# Side-chain substitutions in a nanobody against a DUF427 protein

The target is a DUF427 domain-containing protein from Herpetosiphon, possibly a single domain of the full protein, and the binder is a nanobody (VHH). All structures and outcomes here are computed predictions that have not been tested by experiment.

Target sequence: MLREISIKAKHDNATLAKGIETQSVFRLEGNWYFDQAAVDMHNLRVTERTYVCPHKGTCFWIDLVTDAGVVADVGWVYTIVKPNYEHIKDKIAFYGGNRHATAEA

Starting nanobody sequence: QVQLVESGGGLVQAGGSLRLSCAASGITIRSFLMAWYRQDPGKQRALVARINGLNLIYYDDSVKGRFTISRDNAKNTVHLQMNSLKPEDTAVYYCNALRSFDGLNYWGQGTQVTVSS

Computed backbone of the complex, before any changes:
């Protein structure tokens, strides 16, 4: 039986991403990596802030725009990947579990 | 009712340019993975270029450096600027809007591009 994974914005309970595990989303190091079509990007903004992971590559942080303001670093996207990490390239990632601005459901 | 309406196709000589437009109604394009596909007679549609709401862009290798996909959120329109056109670019071009988590997949009716030698 395939699991459906959803990421909800806490401020308004809107679905930011939803996918079927192994099909349009997968788990890596406790976090969820979604195919682009599985993400509603209306209120998401990729930023110029980066993180360089020694193993995975370079990602850009993604912010969430709300009526009350911008919430930083709710997700990320690796646009440059190292060998053995091609499968995460350009996937939209969110934290697993219950976080400050988002919740896994 | 959702509509994607393509325009800007036509007949052009090799080396020329065309700008395709896809005007969307009934959806907000920023929420979708937007794409241009082409279809040759008797073949399945093939991806040409794709842009998402974060401006992450993909191009098929055959069009890199010649085509540019862009999005105008204010006009709810996606464009394909086609430069240095070749006869092999001749095809019907379709606009596509995909959001798989709720099963939404919309297509336009297509616009013919014909490049003469």
């Amino acid at each position: 039986m395939l699991r459906e994974i959803s990421i909800k914005a806490k401020h308004d309970n809107a679905t930011l991403a939803k996918g079927i595990e192994t099909q349009s989303v997968f788990r890596l190091e406790g976090n969820w990596y979604f195919d682009q079509a599985a993400v509603d990007m209306h209120n998401l903004r990729v930023t110029e802030r980066t993180y360089v992971c020694p193993h995975k590559g370079t990602c850009f942080w993604i912010d969430l725009v709300t009526d009350a303001g911008v919430v930083a670093d709710v997700g990320w996207v690796y646009t440059i990947v190292k060998p053995n990490y091609e499968h995460i390239k350009d996937k939209i990632a969110f934290y697993g579990g219950n976080r400050h601005a988002t919740a896994e459901a | 009712q959702v509509q994607l309406v393509e325009s800007g196709g036509g007949l052009v000589q090799a080396g020329g340019s065309l700008r395709l437009s896809c005007a969307a109604s009934g959806i907000t394009i920023r929420s979708f993975l937007m794409a241009w596909y082409r279809q040759d007679p008797g073949k399945q549609r093939a991806l040409v270029a794709r842009i998402n709401g974060l401006n992450l862009i993909y191009y098929d290798d055959s069009v890199k450096g010649r085509f540019t996909i862009s999005r105008d959120n204010a006009k709810n329109t996606v464009h394909l600027q086609m430069n240095s056109l070749k006869p092999e670019d001749t095809a019907v071009y379709y606009c596509n809007a995909l959001r798989s988590f709720d099963g939404l997949n919309y297509w336009g009716q297509g616009t013919q591009v014909t490049v003469s030698s």

Residues are numbered sequentially along each chain, without an antibody numbering scheme. The site centers on the target loop from Q36 to H42. Around it lie the target's T15 and its strand residues L16 to K18, L44 to V46, I62, V77, T79 and I92. The nanobody meets this surface with its binding loops, CDR1, CDR2 and CDR3. Each step makes substitutions in the working design, the best nanobody so far.

1. L98D/F101I changes CDR3, where L98 rests on target A37 and F101 lies against target K18, A38, V39 and D40. Against the starting design, the pair is predicted to leave the nanobody a far poorer binder. No reliable pose emerges, so the new contacts are unknown. Placing a charge against alanine could be costly, as could losing the ring, but this step cannot separate the two.

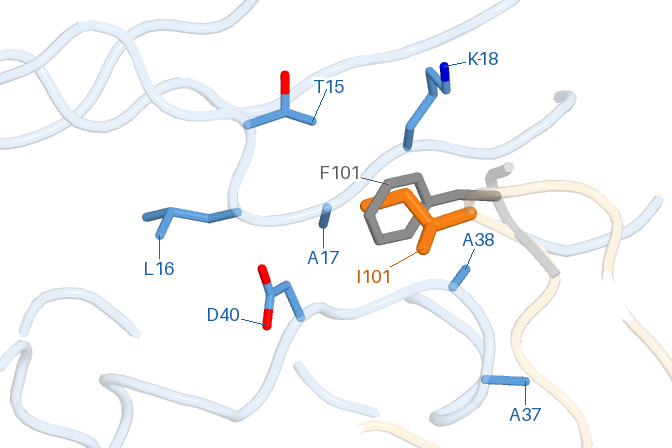
Binder F101I is shown with the old side chain in gray, the new one in orange, and target residues including K18, A38 and D40 in blue. Each close-up shows one of several predicted models, with close polar atoms joined by dashes; the text counts only contacts that most of the models share.

2. S31N replaces a CDR1 serine that hydrogen-bonds to target D40. The variant is expected to lose much of its affinity. It cannot be placed on the target with confidence. Asparagine can also form hydrogen bonds, so its greater size or different geometry is the likely difficulty.

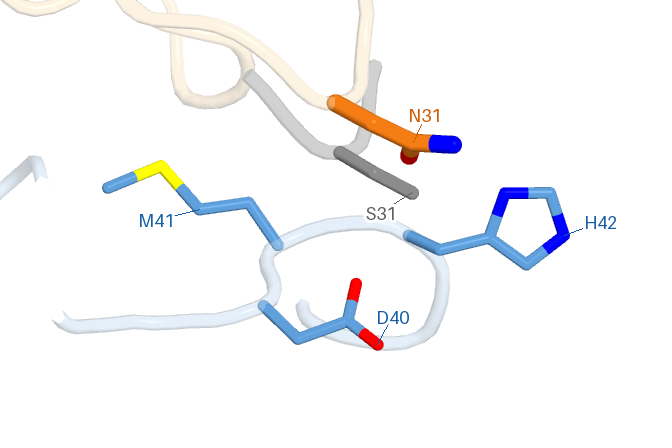
Binder S31N is shown beside target D40, M41 and H42.

3. S31P puts proline in place of the same serine, the partner of target D40. In the prediction, this variant binds far less strongly than the working design. Its pose is uncertain. Proline has neither a hydroxyl nor a backbone NH to offer aspartate, and its ring may also distort CDR1.

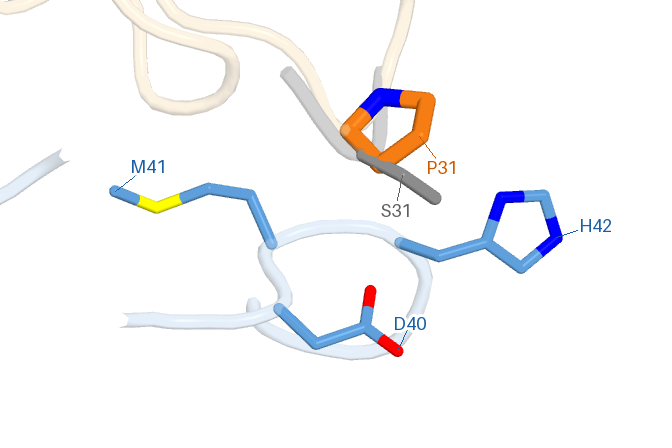
Binder S31P appears with target D40, M41 and H42.

4. F101D exchanges the CDR3 ring lying against target K18, A38, V39 and D40 for a short acid. As modelled, it seems to hurt binding badly. No dependable complex results. Although target K18 offers an opposite charge, aspartate probably gives up too much nonpolar contact and may be repelled by target D40.

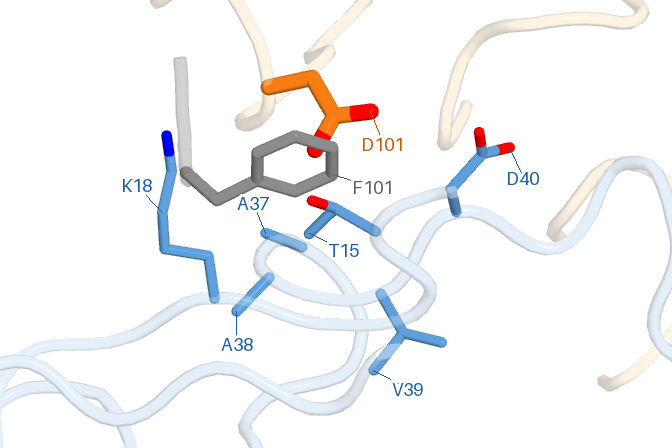
Binder F101D is drawn near target K18, A38, V39 and D40.

5. T28D alters a CDR1 threonine that only grazes target H42. Against the working design, it is predicted to make the nanobody a better binder, and it is carried forward. Binder D28 now hydrogen-bonds to target H42, a suitable donor for a carboxylate. This bond plausibly outweighs the packing lost between binder R30 and target R45, and between binder F101 and target V39.

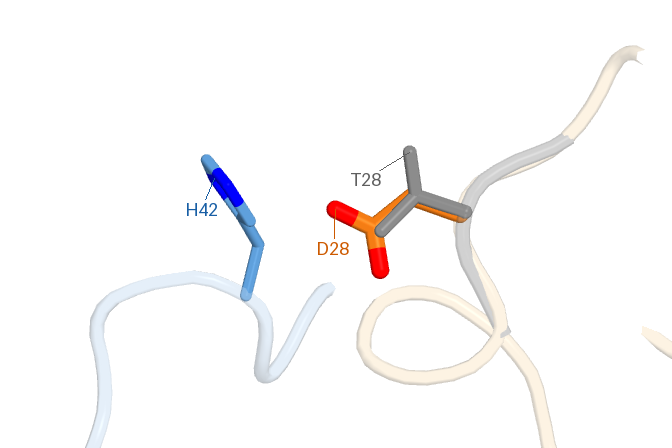
Binder T28D is shown next to target H42.

6. G53A/F101W enlarges a CDR2 glycine in slight contact with target M41, along with the CDR3 ring that meets target K18, A38 and D40. The variant is expected to suffer a large loss of affinity. There is no trustworthy pose to inspect. Either larger residue could crowd the interface, and neither can be singled out.

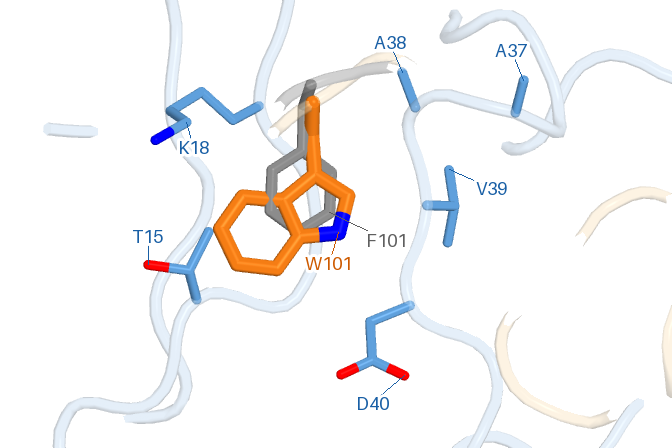
Binder F101W appears with target K18, A38, V39 and D40.

7. N55G/F101I removes a CDR2 side chain with no consistent target contact and replaces the ring against target K18, A38 and D40. The variant is computed to bind more strongly than the working design, and both substitutions join T28D. Binder G55 makes no steady contact, while I101 keeps the ring's partners and adds target V39. Elsewhere, binder L33 gains packing against target Q36, binder L56 reaches target V77, and binder S100 gains a hydrogen bond to the backbone of target A38.

Isoleucine may fit the target loop more closely, or glycine may let CDR2 settle, so the credit belongs to the pair. Since F101I is accommodated here, L98D becomes the likelier cause of the loss in step 1, although the backgrounds differ.

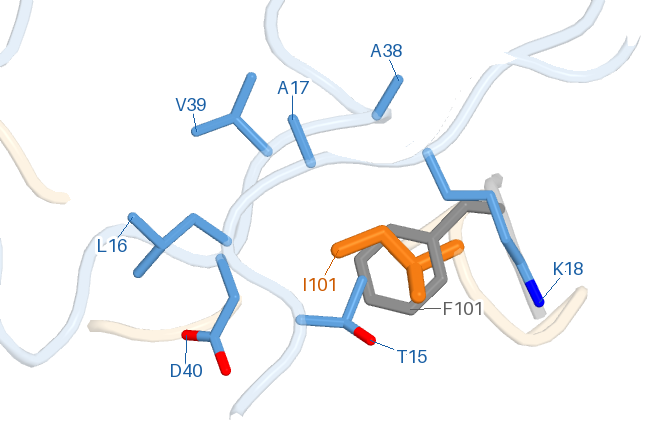
Binder F101I is drawn among target residues including K18, A38, V39 and D40.

8. L33F/L54V changes two leucines. L33 in CDR1 touches target Q36 and A37, while L54 in CDR2 sits among target M41, L44, R45, V46 and I62. In the model, the pair seems to hurt binding severely. The nanobody's placement is unresolved. Phenylalanine may be too bulky for its position, valine too short for its own, or both.

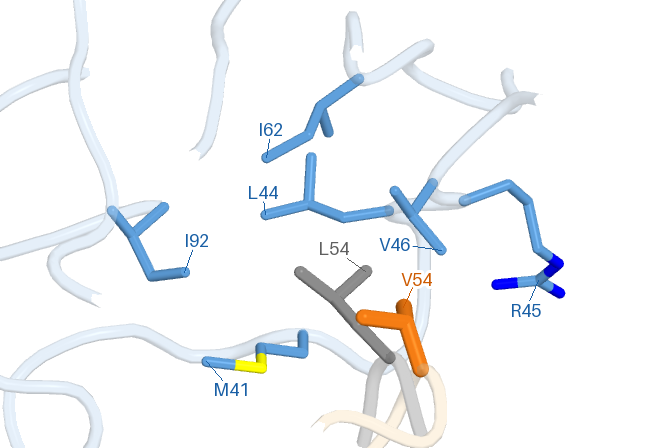
Binder L54V, laid onto the earlier design's pose, is shown with target M41, L44, R45, V46, I62 and I92.

9. F32Y adds a hydroxyl to a CDR1 ring that makes no lasting contact with the target. The substitution is predicted to leave binding about unchanged, and the working design keeps F32. Tyrosine finds no steady partner either, which probably explains why the hydroxyl matters so little.

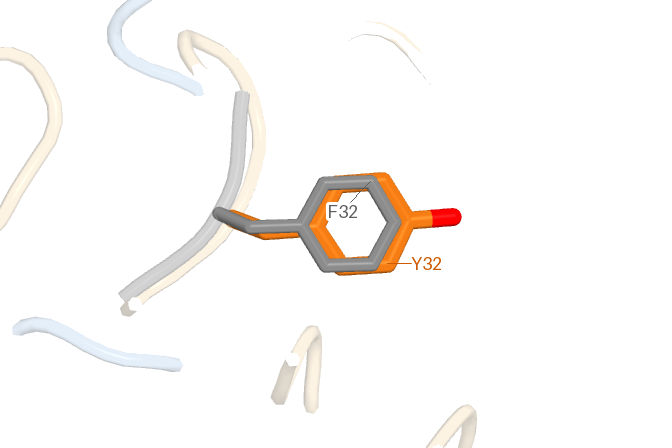
Binder F32Y is shown with no target residue near enough to draw.

10. N52R/L54E introduces charges into CDR2. Binder N52 hydrogen-bonds to target Q36 and lies against both it and target M41, while binder L54 covers the patch formed by target M41, L44, R45, V46 and I62. Affinity is expected to fall sharply. No convincing pose is found. Glutamate seems ill suited to a mostly nonpolar patch, even with target R45 nearby, and arginine may be too long to reproduce the asparagine's bond. Their effects cannot be separated.

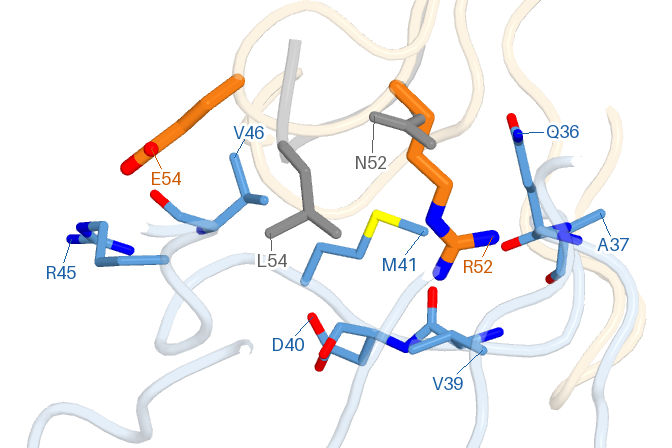
Binder N52R/L54E, laid onto the earlier design's pose, appears with target residues including Q36, M41, R45 and V46.

11. S100D replaces a CDR3 serine that rests on target A37, pairs with it backbone to backbone, and makes further hydrogen bonds to the main chain of target A37 and A38. The variant is modelled as binding far more weakly than the working design. Its contacts cannot be assigned reliably. A likely reason for the loss is that a hydroxyl can donate a hydrogen bond to backbone carbonyls, whereas a carboxylate cannot.

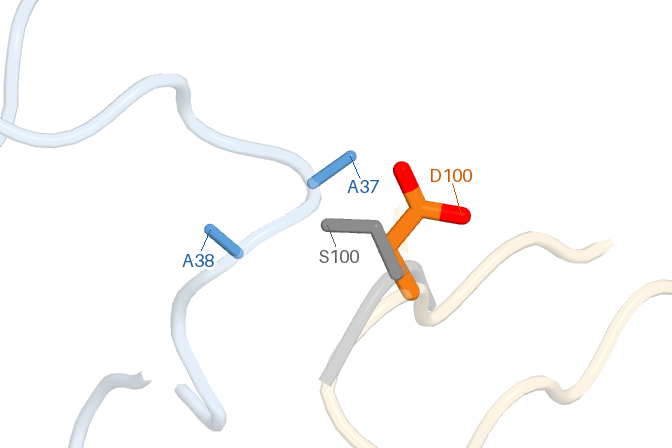
Binder S100D is shown beside target A37 and A38.

12. G103N gives a side chain to a CDR3 glycine with no regular target contact. By prediction, it seems to help binding, and it enters the working design. Binder N103 has no steady target partner either, and the packing of binder L56 on target V77 disappears. The contacts do not explain the gain, though an effect on the shape of CDR3 is possible.

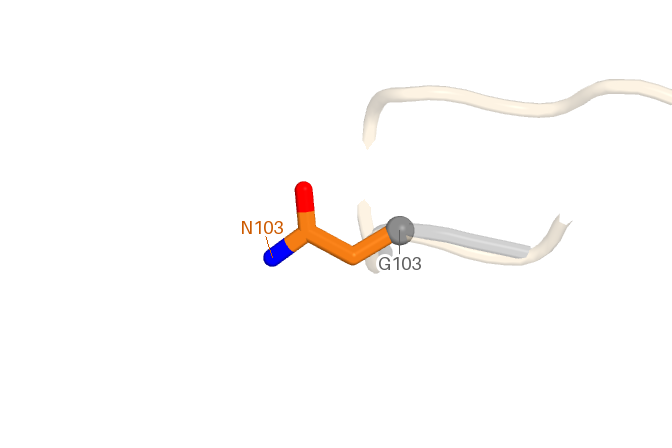
Binder G103N is shown with no target residue within drawing distance.

13. G53Y places a large ring at the CDR2 glycine that brushes target M41. Against the working design, it is predicted to yield a much poorer binder. No well-defined complex emerges. There may be no room for a side chain here, or the loop may need a backbone conformation that favors glycine.

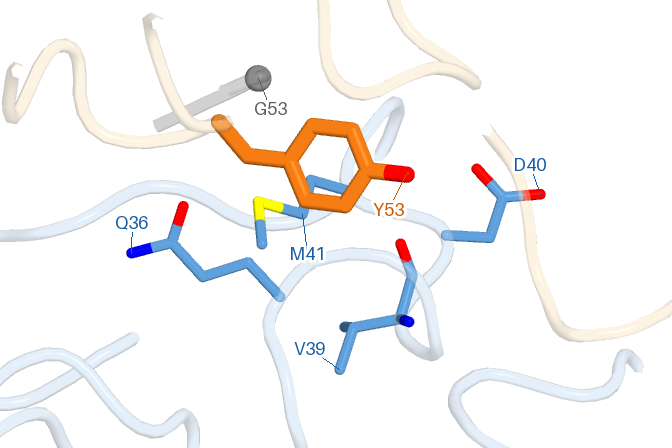
Binder G53Y, laid onto the earlier design's pose, is drawn with target Q36, V39, D40 and M41.

14. L54V, now on its own, shortens the CDR2 leucine seated among target M41, L44, R45, V46 and I62. The variant is expected to lose a great deal of affinity. Valine still touches target M41, L44 and V46 but no longer reaches R45 or I62. Nonpolar character alone is apparently insufficient, and the patch seems to need leucine's reach. This substitution could account for the loss in step 8, leaving the effect of L33F unknown.

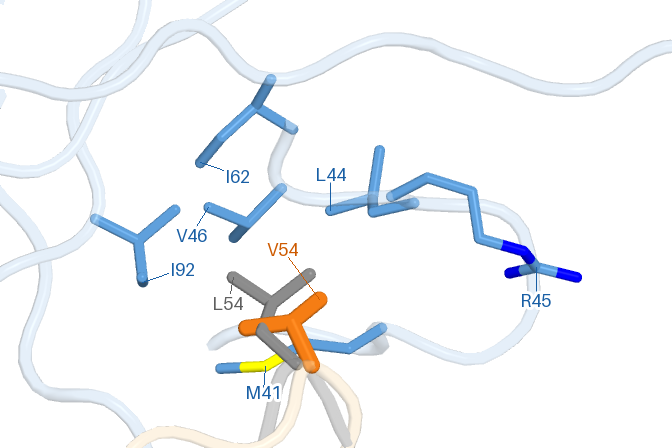
Binder L54V is shown with target M41, L44, R45, V46, I62 and I92.

15. L33P replaces the CDR1 leucine lying against target Q36 and A37. The computed binding is far weaker than that of the working design. The variant has no reliable pose. Proline probably sacrifices the leucine's packing and may disturb the backbone where CDR1 runs into a framework strand.

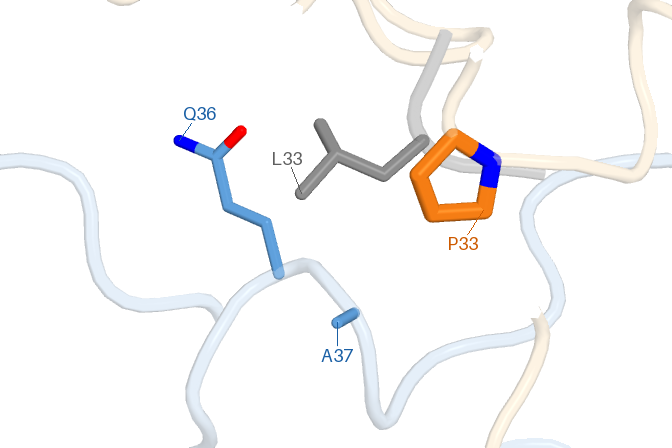
Binder L33P appears beside target Q36 and A37.

16. S31L puts a nonpolar side chain at the CDR1 serine, which by now hydrogen-bonds to both target D40 and H42. As modelled, it seems to hurt binding greatly. The bound arrangement is uncertain, but leucine's side chain cannot form hydrogen bonds. Together with S31N and S31P, this suggests that the position needs both small size and a hydroxyl.

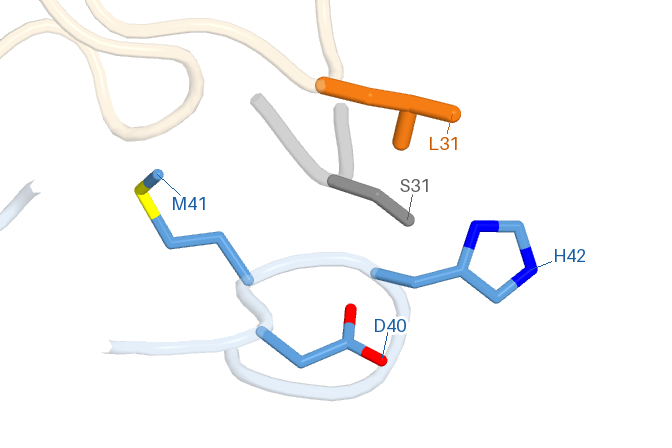
Binder S31L is drawn with target D40, M41 and H42.

17. G53N introduces a modest polar side chain where the CDR2 glycine lightly meets target M41. Against the working design, it is predicted to leave the nanobody a far poorer binder. No pose is convincing. Since asparagine and tyrosine both fare badly, tight space or backbone geometry is a likelier cause than the chemistry of either side chain.

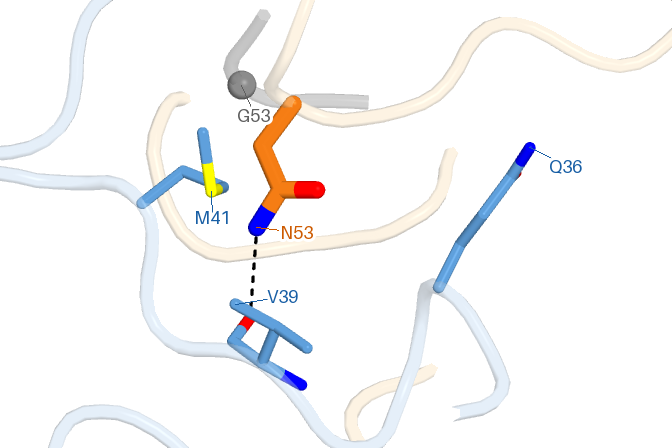
Binder G53N is shown near target Q36, V39 and M41.

18. G53N/I101W combines that substitution near target M41 with a change to the CDR3 isoleucine against target K18, A38, V39 and D40. The variant is expected to have much lower affinity. It too cannot be positioned with confidence. Tryptophan does not rescue G53N, but its own effect is unknown, because here and in step 6 it accompanies a change at binder G53.

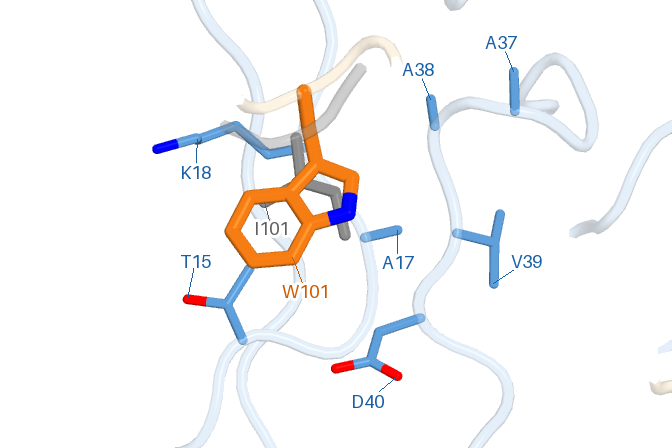
Binder I101W appears among target residues including K18, A38, V39 and D40.

19. S100N substitutes an amide for the hydroxyl of the CDR3 serine bonded to the backbone of target A37 and A38. In the prediction, the variant binds far less strongly than the working design. Binder N100 keeps the packing and the backbone-to-backbone bond with target A37 but loses the other hydrogen bonds to target A37 and A38. Asparagine is a donor too, so this result and S100D together suggest that the short reach and placement of serine's hydroxyl are what matter.

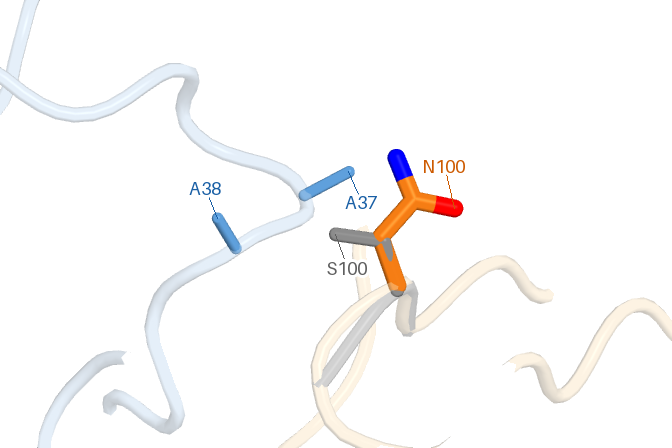
Binder S100N is shown beside target A37 and A38.

The best design overall carries T28D/N55G/F101I/G103N. It is predicted to bind far better than the starting nanobody, and its interface is modelled with confidence.

Final nanobody sequence: QVQLVESGGGLVQAGGSLRLSCAASGIDIRSFLMAWYRQDPGKQRALVARINGLGLIYYDDSVKGRFTISRDNAKNTVHLQMNSLKPEDTAVYYCNALRSIDNLNYWGQGTQVTVSS

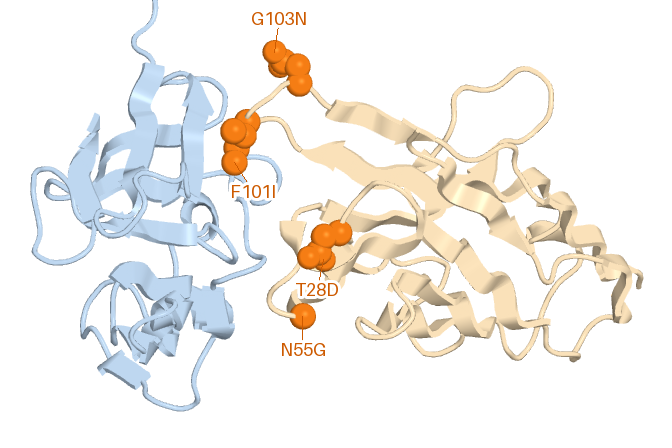
The whole final complex is shown with the target in pale blue, the binder in pale orange, and side chains that differ from the start as orange spheres.

The predictions favor a binder that meets the target loop with small, precisely placed polar groups. Binder S31 bonds to target D40 and H42, and binder S100 to the backbone of target A37 and A38; every replacement tried for either serine is strongly disfavored. Binder N52 bonds to target Q36, binder R99 forms a salt bridge with target D40, and binder R30 pairs with the backbone of target H42, although none of these is tested alone.

Around this polar center, the predictions favor nonpolar side chains of suitable length. Leucine at binder position 54 spans target M41, L44, R45, V46 and I62. Isoleucine at binder position 101, adopted together with G55, covers target K18 and A38 to D40, while binder L33 and L98 rest on target A37. At the margins, binder D28 and N103 each improve predicted binding, though neither is among the final model's main contacts.

The predictions also favor keeping glycine at binder position 53. The binder changes to avoid are replacing S31 or S100, shortening L54, putting proline at position 33, and placing an acid at position 101 or, less certainly, at 54 or 98.